The target is a DUF2147 domain-containing protein from Aurantimonadaceae.

Target sequence: MALCLASAGGGALAAEPIVGNWKTENGTTVAFQDCGGAFCARIQTGEFKGREIGRMSGKGNAYTGTVTDPRSNKTYEGSATIAGNALELKGCVAKVFCRSQHWTR

Starting nanobody, numbered sequentially along the chain: QVQLQESGGGLVQAGGSLRLSCAASGGTFSTYDMGWFRQAPGKEREFVAASIWSDGSTYYADSVRGRFTISRDNAKNTVYLEMNSLKPEDTAVYYCAAFHSKPLFGRDDPEQIFWGQGTQVTVSS

Here is the predicted structure of the unmutated complex.
């Protein structure tokens, strides 16, 4: 765990399953890429191209961090859960009030 | 805007029971996630229980699981917290909270938790 977190997306270790392009519910493409020991989600298509909307840490199928709505600039406590070619992106406030979006690849 | 008013607090002996109510006005709350939080003197507000609108799920803090039950009555715009087997450490001001259940990155207003004014629960030995 710790070695993977320290080296995620770096030289000697394989990329984690979150890395790559995902299609959002809205039809845009978002890429997760290694960003200094974390995984950063950046919009690749559409109105907010180039905007970072998430910053996650973790490995395998479970990640936590922050997500930010590019329209309103609301920031949530974020998580991402992967099941095969599906990713559930969840944003929560007060730990228990959550909103979700489902991404595919 | 949704407005919340708690009631049902009071003084109760340890081992006793209380039922808190939270009435919502200023709109329907049937599409809101509802929750109870509490704040003891000198402590931060903490989560107690939540009722999720979309799938009917309920969640509880570990300290109250098995003793407290959250429920809702959408016809009355009211959410309840039934508290059993009360302990002195349950003493706090209890707050009702509402959060509109919308898709992540929807076009609606900024996320906002609506809070009630709070109701005091005191559990004595």
């Amino acid at each position: 765990m710790a070695l993977c977190l320290a080296s995620a997306g770096g030289g000697a270790l394989a990329a984690e399953p979150i890395v790559g392009n995902w299609k959002t519910e809205n039809g845009t493409t978002v890429a997760f890429q290694d960003c200094g020991g974390a995984f950063c989600a950046r919009i690749q298509t559409g109105e907010f191209k180039g905007r970072e909307i998430g910053r996650m840490s973790g490995k395998g199928n479970a990640y936590t961090g922050t997500v930010t709505d590019p329209r309103s600039n609301k920031t949530y406590e974020g998580s991402a859960t992967i099941a095969g070619n599906a990713l559930e992106l969840k944003g929560c406030v007060a730990k228990v009030f959550c909103r979700s979006q489902h991404w595919t690849r | 805007q949704v407005q919340l008013q708690e009631s049902g607090g009071g003084l109760v002996q340890a081992g006793g029971s209380l039922r808190l109510s939270c009435a919502a006005s200023g709109g329907t709350f049937s599409t809101y996630d509802m929750g109870w939080f509490r704040q003891a003197p000198g402590k931060e507000r903490e989560f107690v229980a939540a009722s999720i609108w979309s799938d009917g799920s309920t969640y509880y803090a570990d300290s109250v699981r098995g003793r407290f039950t959250i429920s809702r009555d959408n016809a009355k715009n009211t959410v309840y917290l039934e508290m059993n087997s009360l302990k002195p450490e349950d003493t706090a001001v209890y707050y009702c909270a509402a959060f509109h259940s919308k898709p992540l990155f929807g076009r609606d207003d900024p996320e906002q938790i609506f809070w009630g004014q709070g109701t005091q629960v005191t559990v004595s030995s």

All structures and binding effects described here are predicted by computation, not measured in a laboratory.

What happens with Ile52→Pro/Leu104→Ile? Ile52, in CDR2, grazes the target's Val96, while Leu104, in CDR3, nestles against target strand residues including Tyr76, Leu89 and Gly91 and pairs its backbone with Ser100. The mutant is expected to be a weaker binder, and cannot be placed reliably. Proline may distort CDR2, or isoleucine's branching may fit poorly. The starting design remains the current lead.

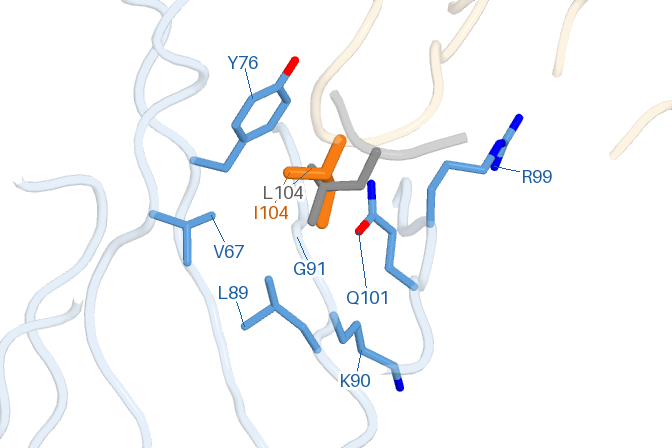
Leu104→Ile near target Tyr76, Leu89 and Arg99, with the old side chain gray, the new one orange and target residues blue. These views use one predicted model apiece and draw its polar contacts as dashes; the text goes by what most predictions agree on, which may be fewer bonds.

How about Glu111→Lys/Ile113→Leu, both in CDR3? Glu111 brushes the target's Lys74, Tyr76 and Arg99, and Ile113 rests on its Val93 and Phe97. The pair is predicted to weaken binding and is dropped. The pose is uncertain, but a lysine might be repelled by those positive neighbors.

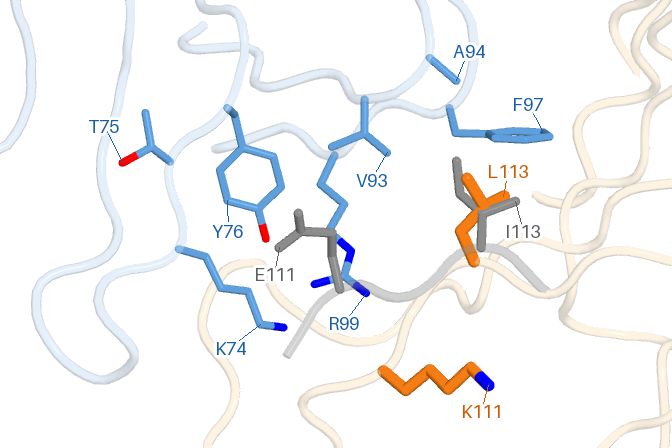
Glu111→Lys/Ile113→Leu overlaid on the earlier pose, near target Lys74, Val93, Phe97 and Arg99.

What does Phe99→Pro/Gly106→Met do to CDR3? The binder's Phe99 lies against target Val93, Phe97 and Arg99, whereas Gly106 only skims target Arg71. A weaker binder is expected, with no dependable pose, so the lead stands. Proline removes a broad ring and constrains the backbone, either of which could be costly.

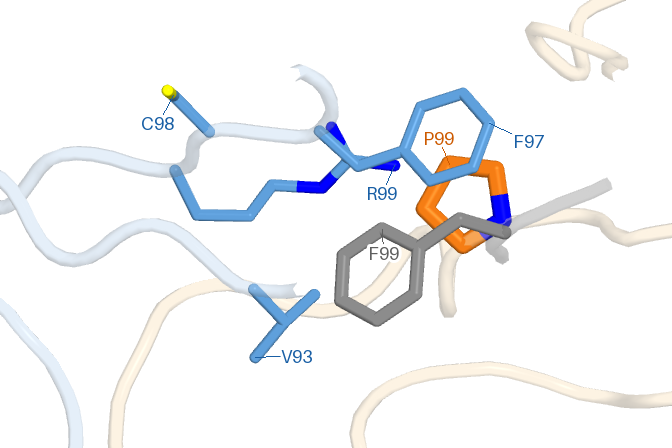
Phe99→Pro beside target Val93, Phe97 and Arg99.

And the milder Phe99→Leu/Phe105→Tyr? Phe99 covers that same patch, and Phe105, further along CDR3, meets the target's Thr68 and Asp69, its backbone hydrogen-bonding to Arg71. These changes are predicted to weaken binding and are set aside. Without a trustworthy pose, we cannot tell whether the lost ring or the added hydroxyl matters more.

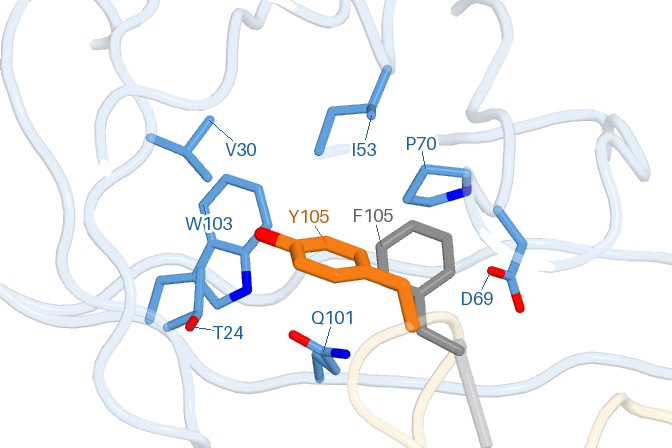
Phe105→Tyr near target Ile53, Asp69 and Pro70.

What do you make of Phe99→Tyr/Glu111→Met? The phenylalanine sits on target Val93, Phe97 and Arg99, and the glutamate makes only glancing contact nearby. This mutant is expected to be a stronger binder and becomes the current lead. Tyr99 keeps the old contacts, adds target Cys98 and hydrogen-bonds to Arg99. Met111 settles against the target's Tyr76, Gly91, Cys92, Val93 and Arg99, a largely nonpolar surface that plausibly suits it better than glutamate.

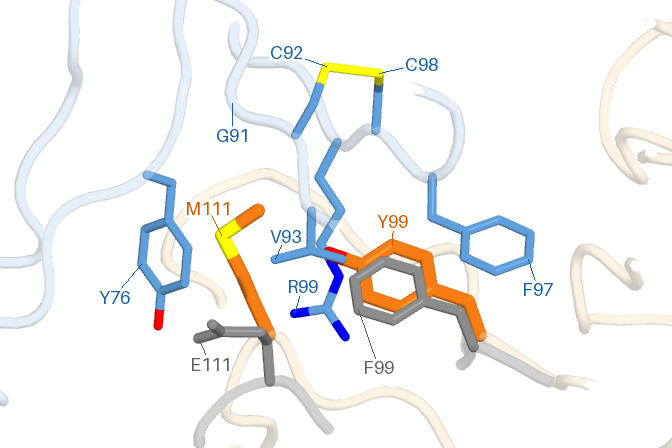
Phe99→Tyr/Glu111→Met among target Tyr76, Val93, Cys98 and Arg99.

How does Ile113→Phe fare, where isoleucine already touches target Val93 and Phe97? It is predicted to weaken binding, and isoleucine stays. The ring reaches the same partners, but the binder's Tyr99 loses its contact with target Cys98 and its hydrogen bond to Arg99. Although new contacts form elsewhere, the extra bulk seems to unsettle its neighbors.

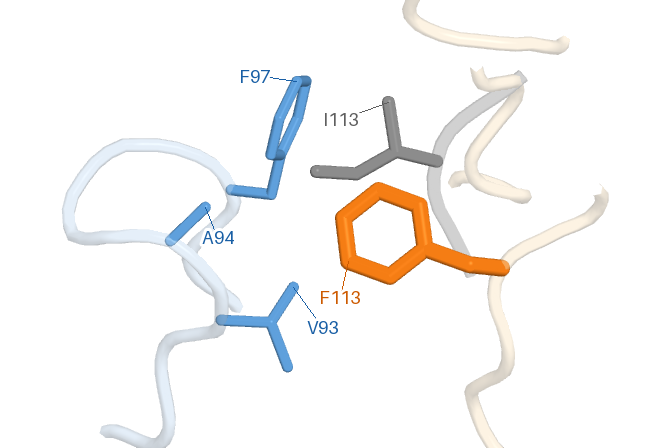
Ile113→Phe beside target Val93, Ala94 and Phe97.

What follows from Lys102→Arg/Gly106→Asp in CDR3? Lys102 leans on the target's Arg99, and the backbone of Gly106 hydrogen-bonds to its Arg71. The mutant is expected to be a stronger binder, and both changes are kept. Arg102 still lies against target Arg99 despite their like charges, while Asp106 loses the hydrogen bond and scarcely reaches Arg71. These contacts do not explain the gain.

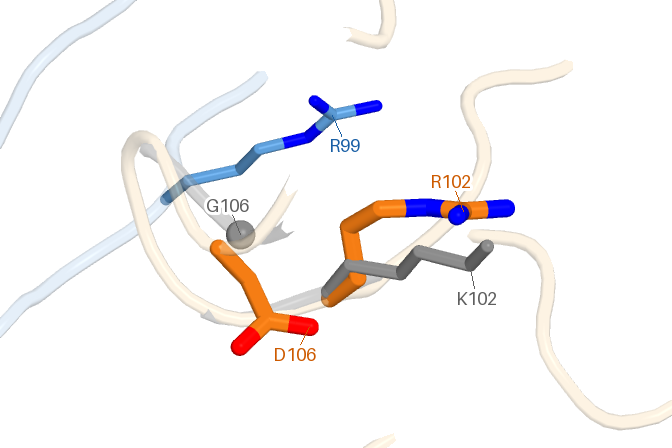
Lys102→Arg/Gly106→Asp with target Arg99.

Where does Gly35→Asn/Leu104→Thr take us? Gly35, in CDR1, is at the fringe of target Phe97, and Leu104 spans the target's Leu89 to Gly91, Arg99 and Ser100. Binding is predicted to weaken greatly, no convincing pose emerges, and the lead is unchanged. Threonine may be too small and polar, or asparagine may crowd a spot where glycine needed no room.

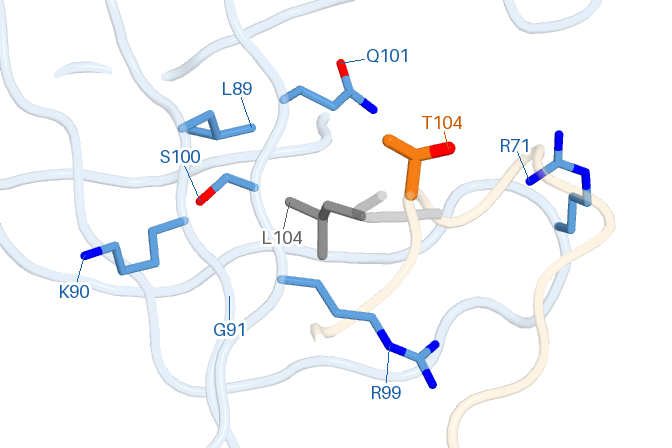
Leu104→Thr overlaid on the earlier pose, near target Leu89, Gly91 and Ser100.

What about Met111→Gln, a side chain of similar length, where methionine covers target Tyr76, Gly91 to Val93 and Arg99? The mutant is expected to be a weaker binder, so methionine remains. Glutamine leaves that patch and hydrogen-bonds with the target's Asp69, Ser72 and Lys74. The new polar bonds apparently cannot repay the lost nonpolar contact.

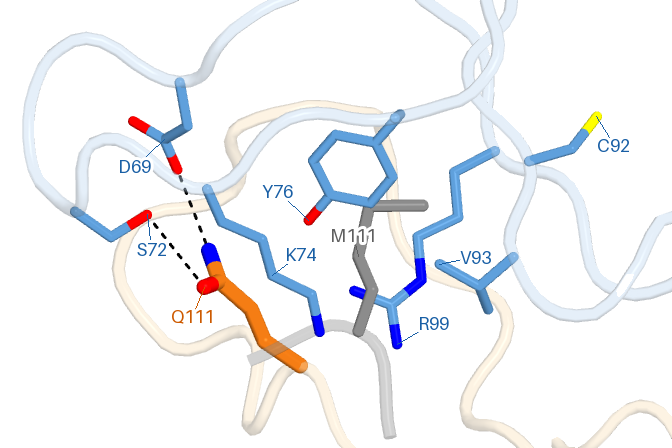
Met111→Gln with target Asp69, Ser72, Lys74 and Tyr76.

How would you judge Gly35→Asn/Leu104→Phe? Again the glycine just reaches target Phe97, and the leucine lies across the strands around target Gly91 and Ser100. A much weaker binder is expected, with no reliable placement, and it is discarded. The ring may be too large, but Asn35 appears in both this and the threonine mutant and could account for both losses.

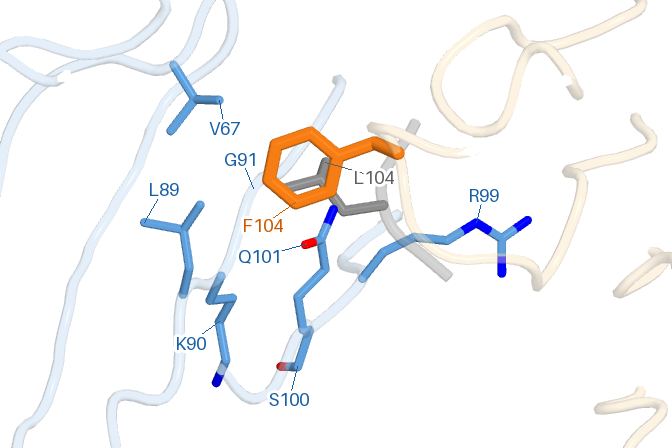
Leu104→Phe near target Val67, Leu89 and Gly91.

What if we make the reversal Tyr99→Phe? The tyrosine touches target Val93, Phe97, Cys98 and Arg99, hydrogen-bonding to the last. This change is predicted to strengthen binding greatly, giving a new lead. Phenylalanine keeps all those neighbors without the hydrogen bond, so the hydroxyl may have cost more to bury than it returned. This also suggests that Met111 drove the earlier gain.

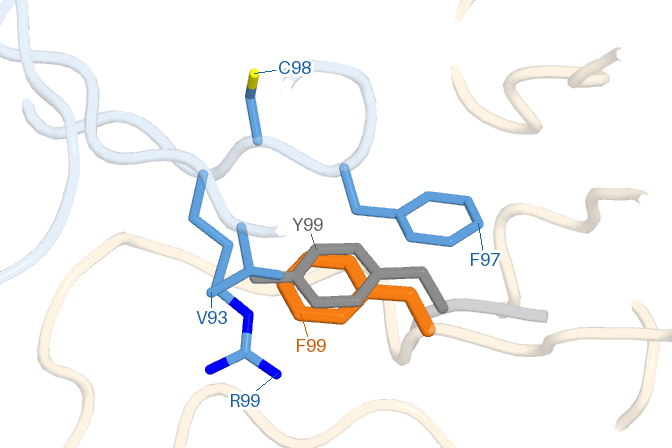
Tyr99→Phe among target Val93, Phe97, Cys98 and Arg99.

And Met111→Leu, on the patch formed by target Tyr76, Gly91 to Val93 and Arg99? Predicted binding is about the same, and the lead keeps methionine. Leucine covers the same residues and adds a backbone hydrogen bond to target Tyr76. Taken with glutamine, this suggests that hydrophobic character matters here more than exact shape.

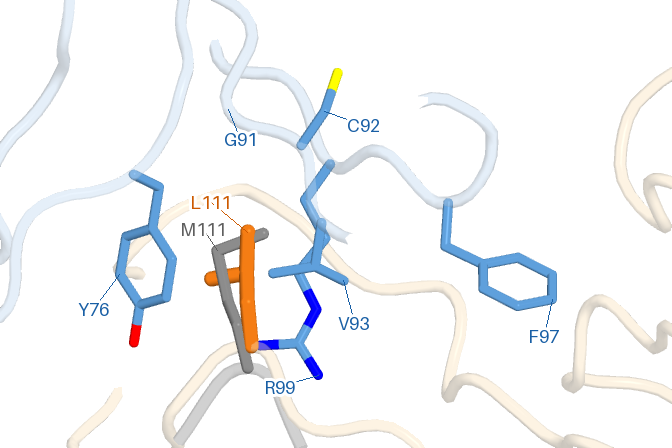
Met111→Leu against target Tyr76, Val93 and Arg99.

What comes of Ala50→Leu/Pro103→Ala? Ala50, in CDR2, contacts target Val96, and Pro103, in CDR3, lightly meets target Glu25, Arg99 and Ser100. The mutant is expected to be a far weaker binder and is not kept. Leu50 touches target Phe97 instead, and Ala103 only grazes Arg99. Other contacts reshuffle, with the binder's His100 and Arg102 losing their hold on target Arg99. Added bulk may shift the fit, or CDR3 may need proline's stiffness.

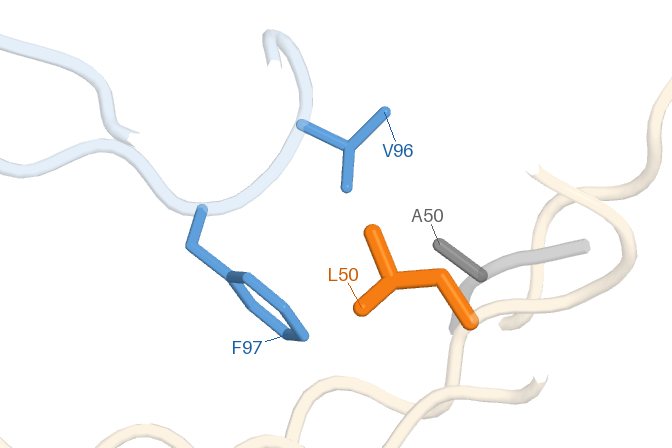
Ala50→Leu beside target Val96 and Phe97.

What would you expect of Asp33→Lys/Asp109→Ser? Asp33, in CDR1, rests against target Phe97, and Asp109, in CDR3, forms a salt bridge with target Arg99. The pair is predicted to strengthen binding and joins the lead. Lys33 keeps the Phe97 contact and hydrogen-bonds to the backbone of target Cys98, while Ser109 holds Arg99 through side-chain and backbone hydrogen bonds. Lysine's reach may help, as may the closer fit of Leu104 to target Val67 and of Phe105 to target Ile53, but neither change can be credited alone.

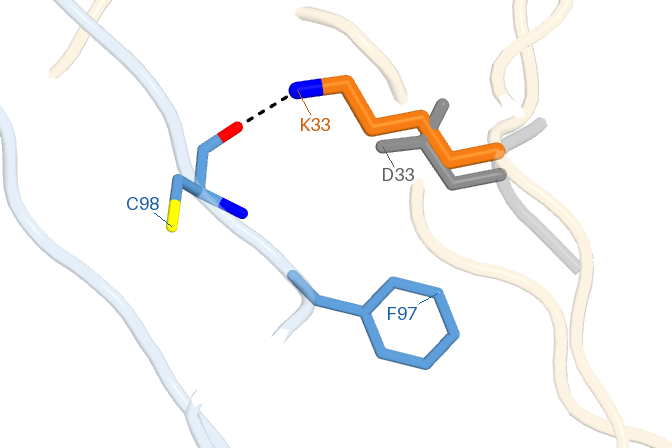
Asp33→Lys beside target Phe97 and Cys98.

What does Phe105→Arg bring, where the ring now lies along target Ile53 and Val67 through Pro70? It is predicted to weaken binding sharply, so phenylalanine stays. No credible pose is found. Despite the target's nearby Asp69, a flexible, charged side chain probably suits this partly nonpolar surface poorly.

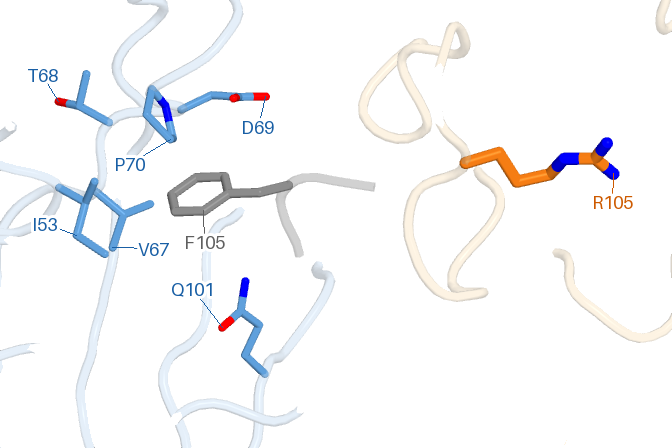
Phe105→Arg overlaid on the earlier pose, near target Ile53, Val67 and Asp69.

And Phe105→Leu, which offers that same surface a nonpolar side chain? This mutant is expected to be a much weaker binder and is passed over. Leucine retains target Val67 and Asp69 and gains a backbone hydrogen bond to Arg71, but loses Ile53, Thr68 and Pro70. The site seems to need the ring's breadth as well as its hydrophobicity.

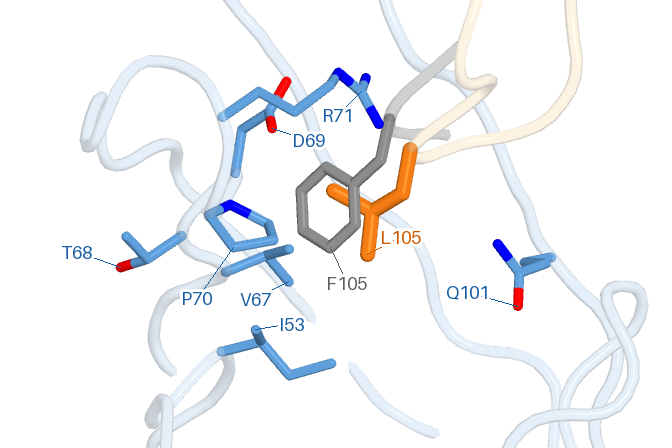
Phe105→Leu with target Ile53, Val67, Pro70 and Arg71.

How does Leu104→His/Ser109→Gln compare? Leu104 sits among target Val67, Leu89 to Gly91, Arg99 and Ser100, and Ser109 hydrogen-bonds to target Arg99. Binding is predicted to weaken greatly, the pose is uncertain, and the lead holds. A polar ring may not fit leucine's niche, or glutamine may be too long to reproduce serine's bonds.

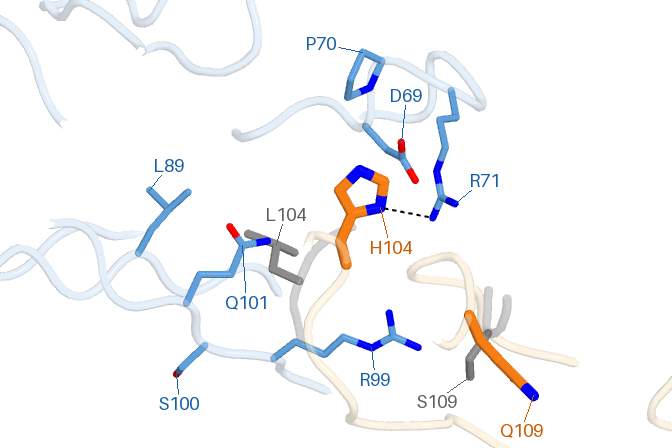
Leu104→His/Ser109→Gln near target Leu89, Arg99 and Ser100.

The best design overall carries Asp33→Lys/Lys102→Arg/Gly106→Asp/Asp109→Ser/Glu111→Met. Its interface is modelled with confidence, and it is expected to be a far stronger binder than the starting nanobody.

Final sequence: QVQLQESGGGLVQAGGSLRLSCAASGGTFSTYKMGWFRQAPGKEREFVAASIWSDGSTYYADSVRGRFTISRDNAKNTVYLEMNSLKPEDTAVYYCAAFHSRPLFDRDSPMQIFWGQGTQVTVSS

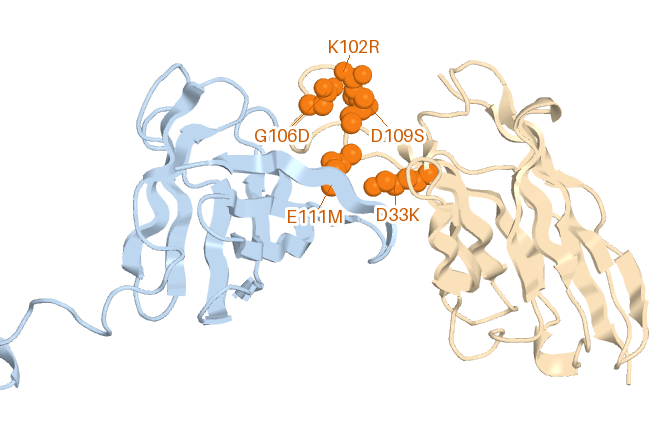
The final complex, with the target pale blue, the binder pale orange and side chains that differ from the start as orange spheres.

So what does this target want? The predictions favor a CDR3 that lays nonpolar side chains across its strands: phenylalanine at binder position 99 and isoleucine at 113 over target Val93 and Phe97, methionine or leucine at 111 by target Tyr76, and phenylalanine at 105 along target Ile53 and Val67 through Pro70. Leucine is favored at 104, where the backbone pairs with target Ser100, though its replacements were only tried alongside other changes. Framework Phe37 and Phe47 cover the target's Ala94, Val96 and Phe97.

The favored polar contacts are hydrogen bonds to target Arg99 from Ser109 and the backbones of His100 and Pro110, and to target Cys98 from Lys33. The predictions argue against a hydroxyl on the ring at binder position 99, a polar side chain at 111, a smaller or charged one at 105 and a bulky ring at 113. Less certainly, they also disfavor enlarging Gly35 or Ala50 and replacing Pro103.